The target was the YdhG-like domain-containing protein from a Flavobacteriaceae bacterium.

Target sequence: MLTSASFDELLELTEEHLKPILMGLRQLILAQDPQACEVVRLGDRAASYGIGPKRMSEAYVYILPYTNWVNLGFYQGVKFLEHSQLLEGNGKRLRHIKIRTIAQLQDEELKRLLDIAIIERKAALKL

Starting nanobody, numbered sequentially along the chain: QVQLVESGGGLVQAGGSLRLSCAASGRTLSTNTMAWFRQAPGKEREFVAAVTDSDETNYADSVKGRFTISRDNAKNTVFLQMNSLKPEDTAVYYCAALPFDADTVTTEGVAYWGQGTQVTVSS

A model of the two together, with the target as the first chain:
Amino acid sequence: MLTSASFDELLELTEEHLKPILMGLRQLILAQDPQACEVVRLGDRAASYGIGPKRMSEAYVYILPYTNWVNLGFYQGVKFLEHSQLLEGNGKRLRHIKIRTIAQLQDEELKRLLDIAIIERKAALKL
Amino acid sequence: QVQLVESGGGLVQAGGSLRLSCAASGRTLSTNTMAWFRQAPGKEREFVAAVTDSDETNYADSVKGRFTISRDNAKNTVFLQMNSLKPEDTAVYYCAALPFDADTVTTEGVAYWGQGTQVTVSS
Repeated sequence: MLTSASFDELLELTEEHLKPILMGLRQLILAQDPQACEVVRLGDRAASYGIGPKRMSEAYVYILPYTNWVNLGFYQGVKFLEHSQLLEGNGKRLRHIKIRTIAQLQDEELKRLLDIAIIERKAALKL
Repeated sequence: QVQLVESGGGLVQAGGSLRLSCAASGRTLSTNTMAWFRQAPGKEREFVAAVTDSDETNYADSVKGRFTISRDNAKNTVFLQMNSLKPEDTAVYYCAALPFDADTVTTEGVAYWGQGTQVTVSS
């Protein structure tokens, strides 16, 4: 049986000390939206989460492990700059937060930004 | 898995030219920023050149005007044309792919490294 890209495959690419962070971010996202469509793209080194499987129009966040941090990325992040000072990046729409420690997962700001991002994408898609 | 394989290195006289190639396999990297780094003996790996998914290029000051990075997405390949080579250019040259959301081109931000190819410039 052939398998498609899975979250475990992304974990295999992730540094050992970052695996708890990647798993914790996944758990946080799925707790906020149990119906999230998770798509793992190994070429992007990321898992995306959305209303549907399309990255360009349906996804609201992604998680992407670097060597020393995990990005929690916001596909429409430029829209949320008024809501948080945590957002970084210089892309046209994308912004991210660098998660370096497990303790950062307790920051209520992350949950709030996730809620905002989920709501924004549902509204954009008339859901 | 993504693999990056460099070729085209070798020994060349000062003032000469070499063209390095980096073939990617396992996945198309057309949306990635692609870069070349180099590491001379006893030194840290340093940035040389980068090209974005929109073909914007950036170069280290030490190579500007002499080196040209380019990409051929149809062949999933990145090139580094190196002209007017100097003995100071002697190093192992590494191809690198960075994630789509990378702000800067740094070794810490590299997702995939090639194995490296040796360039030796004799005086």

All structures and binding outcomes here were predicted by computation, not measured.

## Mutant 1

The nanobody's CDR3 received F100→Y, at a phenylalanine that lay against target D44, Y62, L64 and L94. The mutation was computed to be strongly unfavorable relative to the starting design, and no reliable bound structure emerged. Tyrosine adds only a hydroxyl, which suggested that this largely hydrophobic site lacked room or a hydrogen-bond partner for it.

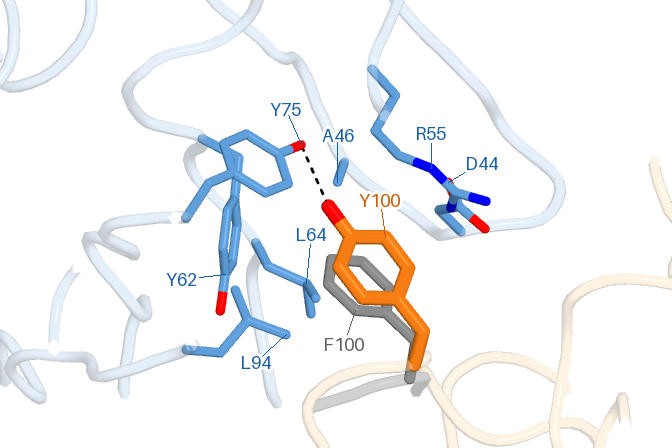
F100→Y, with the old side chain gray, the new one orange, and target residues including D44, Y62, L64 and L94 blue. Dashes in these pictures mark polar contacts in a single prediction; a bond that most other predictions lack is treated as absent in the text.

## Mutant 2

R27→K in CDR1 was combined with F100→I and Y112→R in CDR3. R27 had touched target G43 and formed a salt bridge with D44, F100 had occupied the hydrophobic site, and Y112 had hydrogen-bonded to the target's L42 backbone. This set was computed to be highly unfavorable, leaving the nanobody's placement uncertain. Losing the F100 ring was a plausible cause, though the mutations could not be separated.

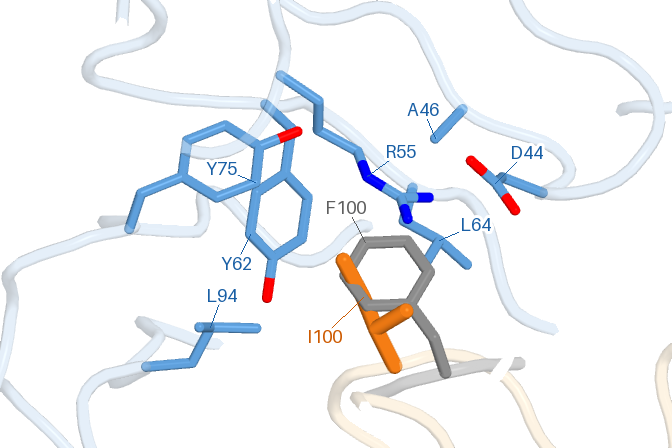
F100→I amid target D44, A46, Y62, L64 and L94.

## Mutant 3

This mutant carried S54→D in CDR2 with P99→G and A102→S in CDR3. S54 had made no lasting contact, P99 had rested on target L64 and Y66, and A102 had formed a backbone hydrogen bond to Y66. Together the mutations were computed to be unfavorable.

G99 only grazed target Y66, while S102 kept the backbone bond and also pressed against that tyrosine. Binder E108 gained a hydrogen bond to target N68, and binder A111 a backbone bond to target R45. These mixed changes did not clearly explain the decline.

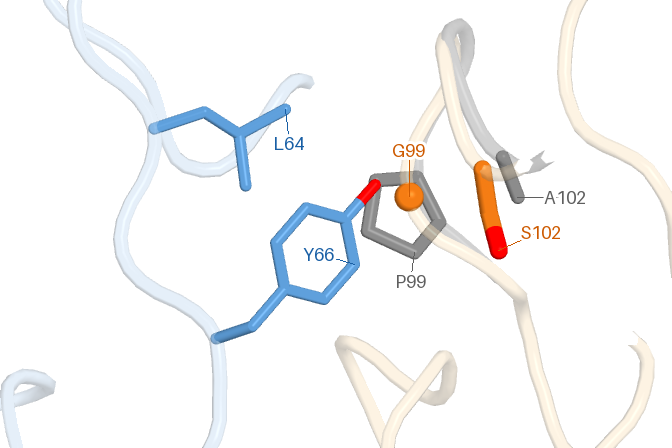
P99→G and A102→S beside target L64 and Y66.

## Mutant 4

CDR3 received D103→I, G109→E and Y112→Q. D103 had formed a salt bridge with target K98 near the like-charged E88, G109 had brushed target Y66, and Y112 had bonded to the target's L42 backbone. The result was computed to be very unfavorable, with no dependable binding geometry. Isoleucine cannot form a salt bridge, which may have contributed.

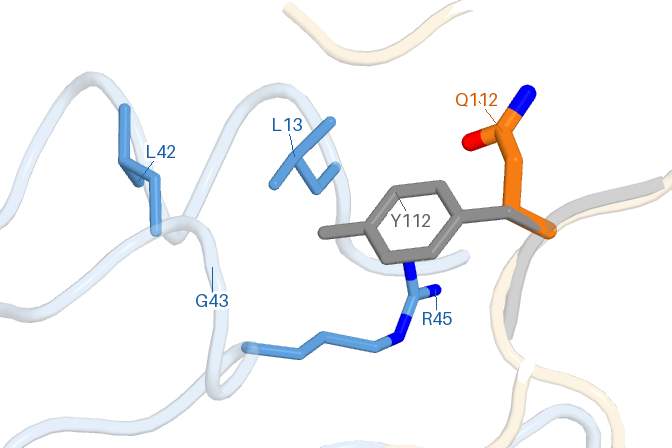
Y112→Q, superimposed on the earlier design's pose, near target L13, L42, G43 and R45.

## Mutant 5

P99→G was made alone, removing the ring that lay on target L64 and Y66. It was computed to be neutral and was not kept. Glycine scarcely reached Y66, but binder A111 gained a backbone hydrogen bond to target R45, and binder Y112 settled against that arginine, perhaps compensating. Mutant 3's decline therefore seemed to involve S54→D or A102→S.

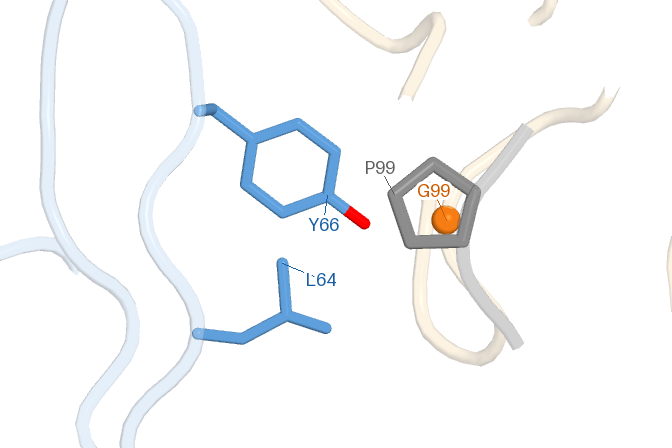
P99→G with target L64 and Y66.

## Mutant 6

In CDR1, R27→Q replaced the arginine that touched target G43 and paired with D44. The predicted binding was essentially unchanged, and the starting design remained the running best. Glutamine kept the G43 contact without the salt bridge, suggesting that this charge pair added little.

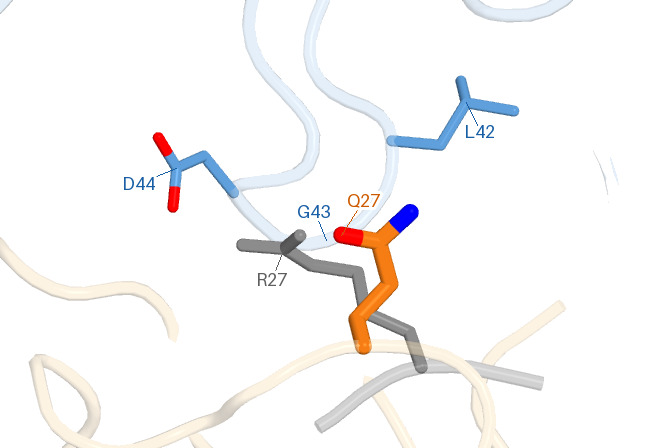
R27→Q next to target L42, G43 and D44.

## Mutant 7

Y112→W altered the CDR3 tyrosine that hydrogen-bonded to the target's L42 backbone. Computed to be favorable, this mutant became the running best. Tryptophan gave up that bond and lay against target G43 and R45. Its broader ring probably suited the exposed backbone at glycine and the long arginine side chain, a common partner for aromatics.

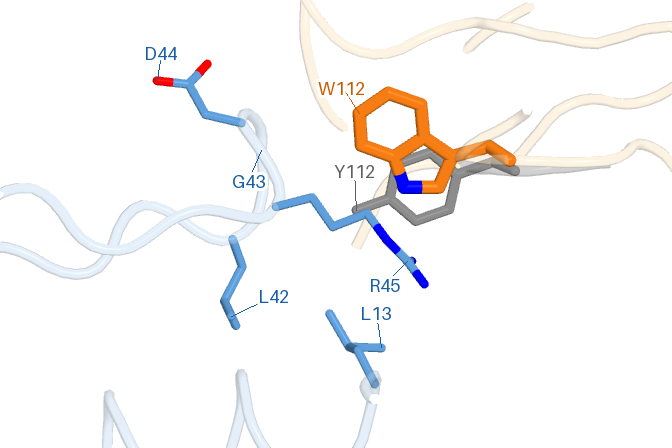
Y112→W with target L13, L42, G43, D44 and R45.

## Mutant 8

T28→S, P99→G and A111→S were added to the W112 design. T28 in CDR1 had lacked a stable contact, P99 had rested on target L64 and Y66, and A111 in CDR3 had by now formed a backbone hydrogen bond to target R45. The combination was computed to be favorable, and all three were carried forward.

S28 stayed clear of the target, G99 skimmed Y66, and S111 retained the backbone bond. Binder F100 additionally reached target A46, so the loop may have seated its ring better. No single mutation could be credited, and P99→G alone had been neutral in the starting design.

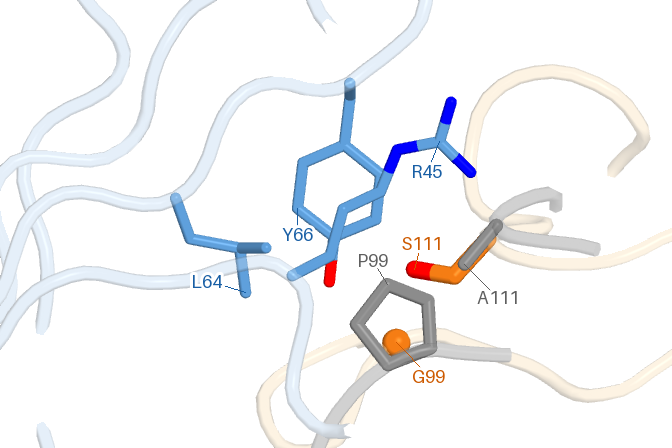
A111→S and P99→G near target R45, L64 and Y66.

## Mutant 9

G99→S, F100→Y and S111→D came together in CDR3. G99 had grazed target Y66, F100 had filled its site between target D44, A46, Y62, L64 and L94, and S111 had made the backbone bond to target R45. Against the running best, they were computed to be strongly unfavorable. No trustworthy complex was predicted. Given mutant 1, the tyrosine was the likeliest cause.

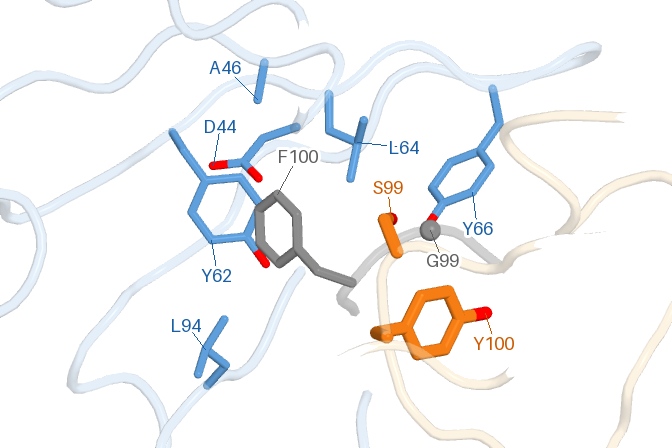
F100→Y and G99→S, overlaid on the earlier design's pose, with target D44, Y62, L64, Y66 and L94.

## Mutant 10

The next CDR3 mutations were F100→W, D103→Q and E108→F. F100 had sat in the hydrophobic site, D103 had paired with target K98, and E108 had hydrogen-bonded to target N68 while lying against W69. This mutant was computed to be highly unfavorable and could not be placed reliably. Tryptophan may have been too bulky, although removing the acidic side chains could also have mattered.

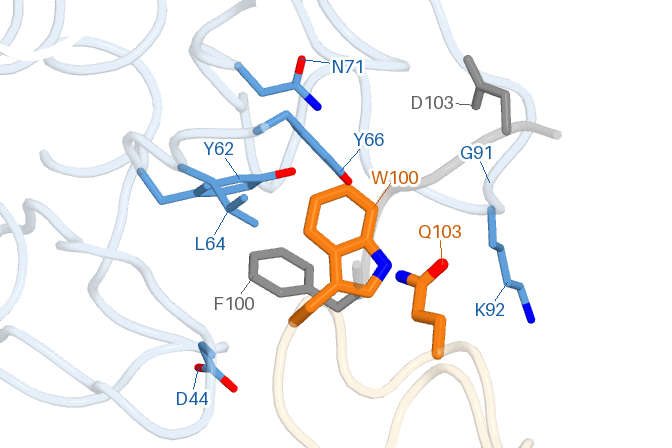
F100→W and D103→Q among target D44, Y62, L64, Y66, N71 and K92.

## Mutant 11

D101→S was joined by G109→R and W112→V, all in CDR3. D101 had hydrogen-bonded to target Y62, Y66 and N71 while pressing against Y62. G109 had lightly touched target Y66 and W69, and W112 had leaned on target R45. The set was computed to be very unfavorable, and its binding mode was unresolved. Serine probably could not reproduce the aspartate's network, but the large arginine or the missing tryptophan ring could also have been responsible.

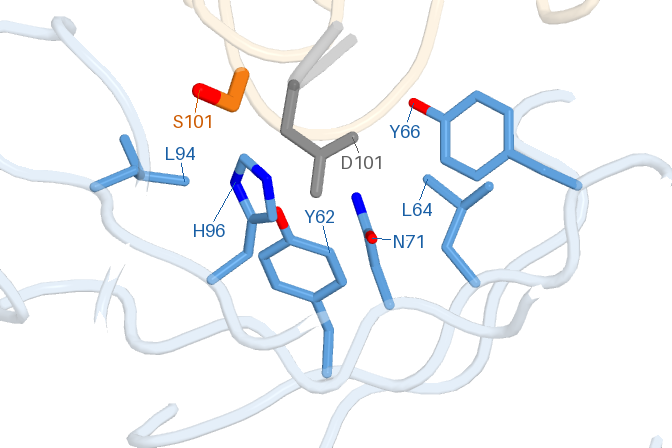
D101→S facing target Y62, Y66, N71 and H96.

## Mutant 12

L29→H in CDR1 accompanied T107→P and G109→S in CDR3. Neither L29 nor T107 had held a persistent contact, and G109 had just reached target Y66 and W69. These mutations were computed to be favorable and all entered the running best.

H29 made no lasting contact, P107 brushed target T67, and S109 kept the same faint contacts as glycine. The contacts did not explain the gain. Proline and serine might have restricted the loop to a more suitable shape.

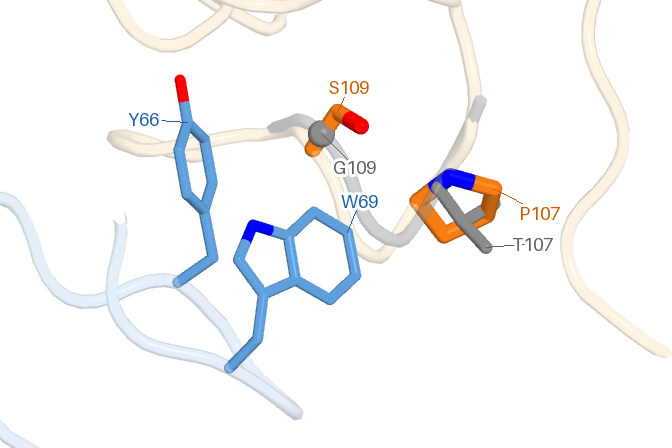
G109→S and T107→P with target Y66 and W69.

## Mutant 13

G99→F put an aromatic ring where the binder's glycine had only skimmed target Y66. The change was computed to be unfavorable. F99 lay against target R45, L64 and Y66. Elsewhere, binder H29 met target R41, binder S30 hydrogen-bonded to target D44, and binder D103 touched target G89. However, binder A102 lost its backbone bond to Y66, suggesting that the ring had displaced the loop at a cost the added contacts did not repay.

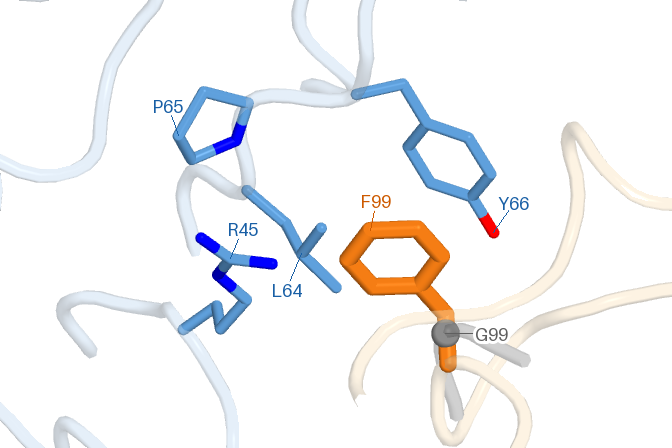
G99→F alongside target R45, L64, P65 and Y66.

## Mutant 14

S54→G and N58→Y changed CDR2 residues without stable target contacts, while E108→D shortened a CDR3 side chain resting on target W69. The net effect was computed to be neutral, so the running best stood. The CDR2 positions remained unengaged, and D108 kept the W69 contact while hydrogen-bonding to target N68. Either acid appeared acceptable there.

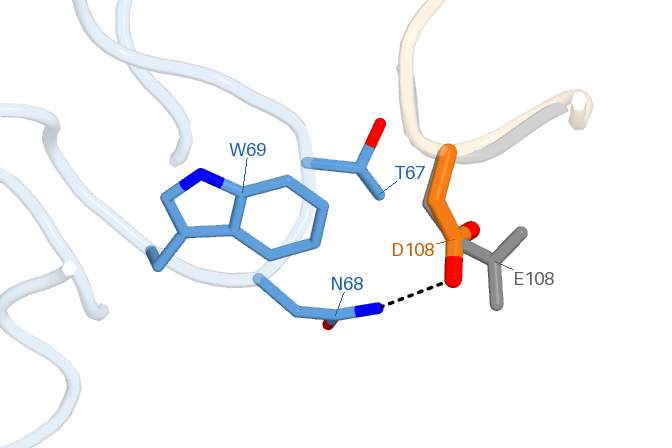
E108→D beside target T67, N68 and W69.

## Mutant 15

F100→L, D101→M and E108→Q were combined in CDR3. F100 had filled the hydrophobic site, D101 had bonded to target Y62, Y66 and N71, and E108 had touched target W69. The mutant was computed to be strongly unfavorable, yielding no credible bound arrangement. Losing both the flat ring and the neighboring carboxylate probably dismantled the center of the interface.

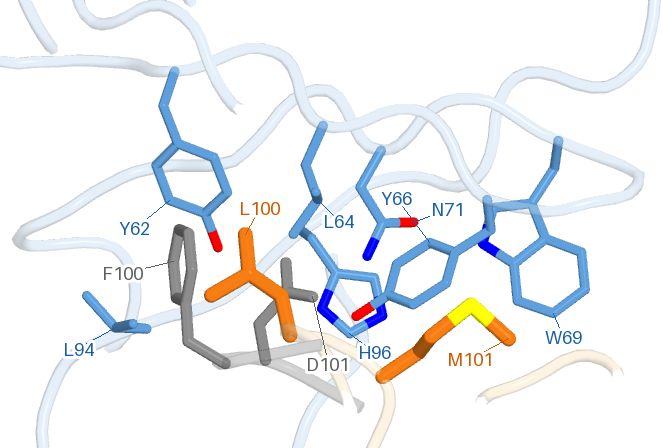
F100→L and D101→M, placed on the earlier design's pose, with target Y62, L64, Y66, N71 and L94.

## The resulting design and the target's preferences

Mutant 12 was the overall best, computed to be far more favorable than the start. It carried T28→S, L29→H, P99→G, T107→P, G109→S, A111→S and Y112→W.

Final sequence: QVQLVESGGGLVQAGGSLRLSCAASGRSHSTNTMAWFRQAPGKEREFVAAVTDSDETNYADSVKGRFTISRDNAKNTVFLQMNSLKPEDTAVYYCAALGFDADTVTPESVSWWGQGTQVTVSS

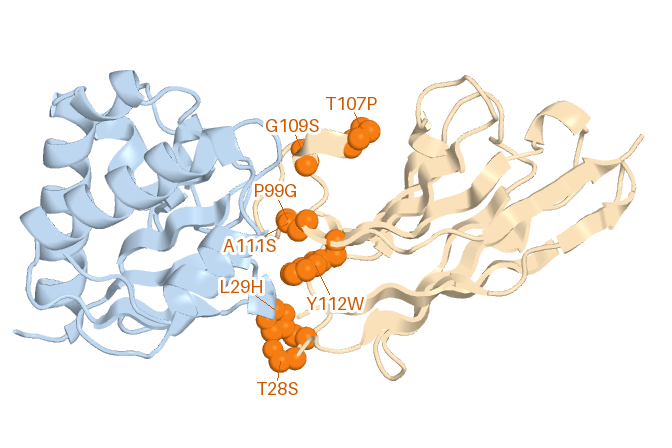
The whole final complex, with the target pale blue, the binder pale orange, and side chains that differ from the start as orange spheres.

The predictions favored an interface carried by CDR3. At its center, phenylalanine at binder position 100 lay against target D44, A46, Y62, L64 and L94, and aspartate at 101 hydrogen-bonded to target Y62, Y66 and N71. Binder A102 made a backbone bond to target Y66, while binder D103 paired with target K98 and hydrogen-bonded to H96, despite the nearby E88. Both aspartates seemed worth keeping, though neither was mutated alone.

Around that center, the predictions favored a broad aromatic at 112, where tryptophan ended up against target L13 and R45 and gave the only gain traced to a single mutation. Binder S111 held a backbone bond to target R45, and either acid at 108 could rest on target W69. Framework Q1 and V2 touched target L13 and G43, respectively, while the starting salt bridge from binder R27 appeared dispensable.

The predictions argued against a bulky ring at 99, where glycine or proline was tolerated, and against replacing F100. Every mutant lacking that phenylalanine was computed to be strongly unfavorable, even when the only difference was a hydroxyl.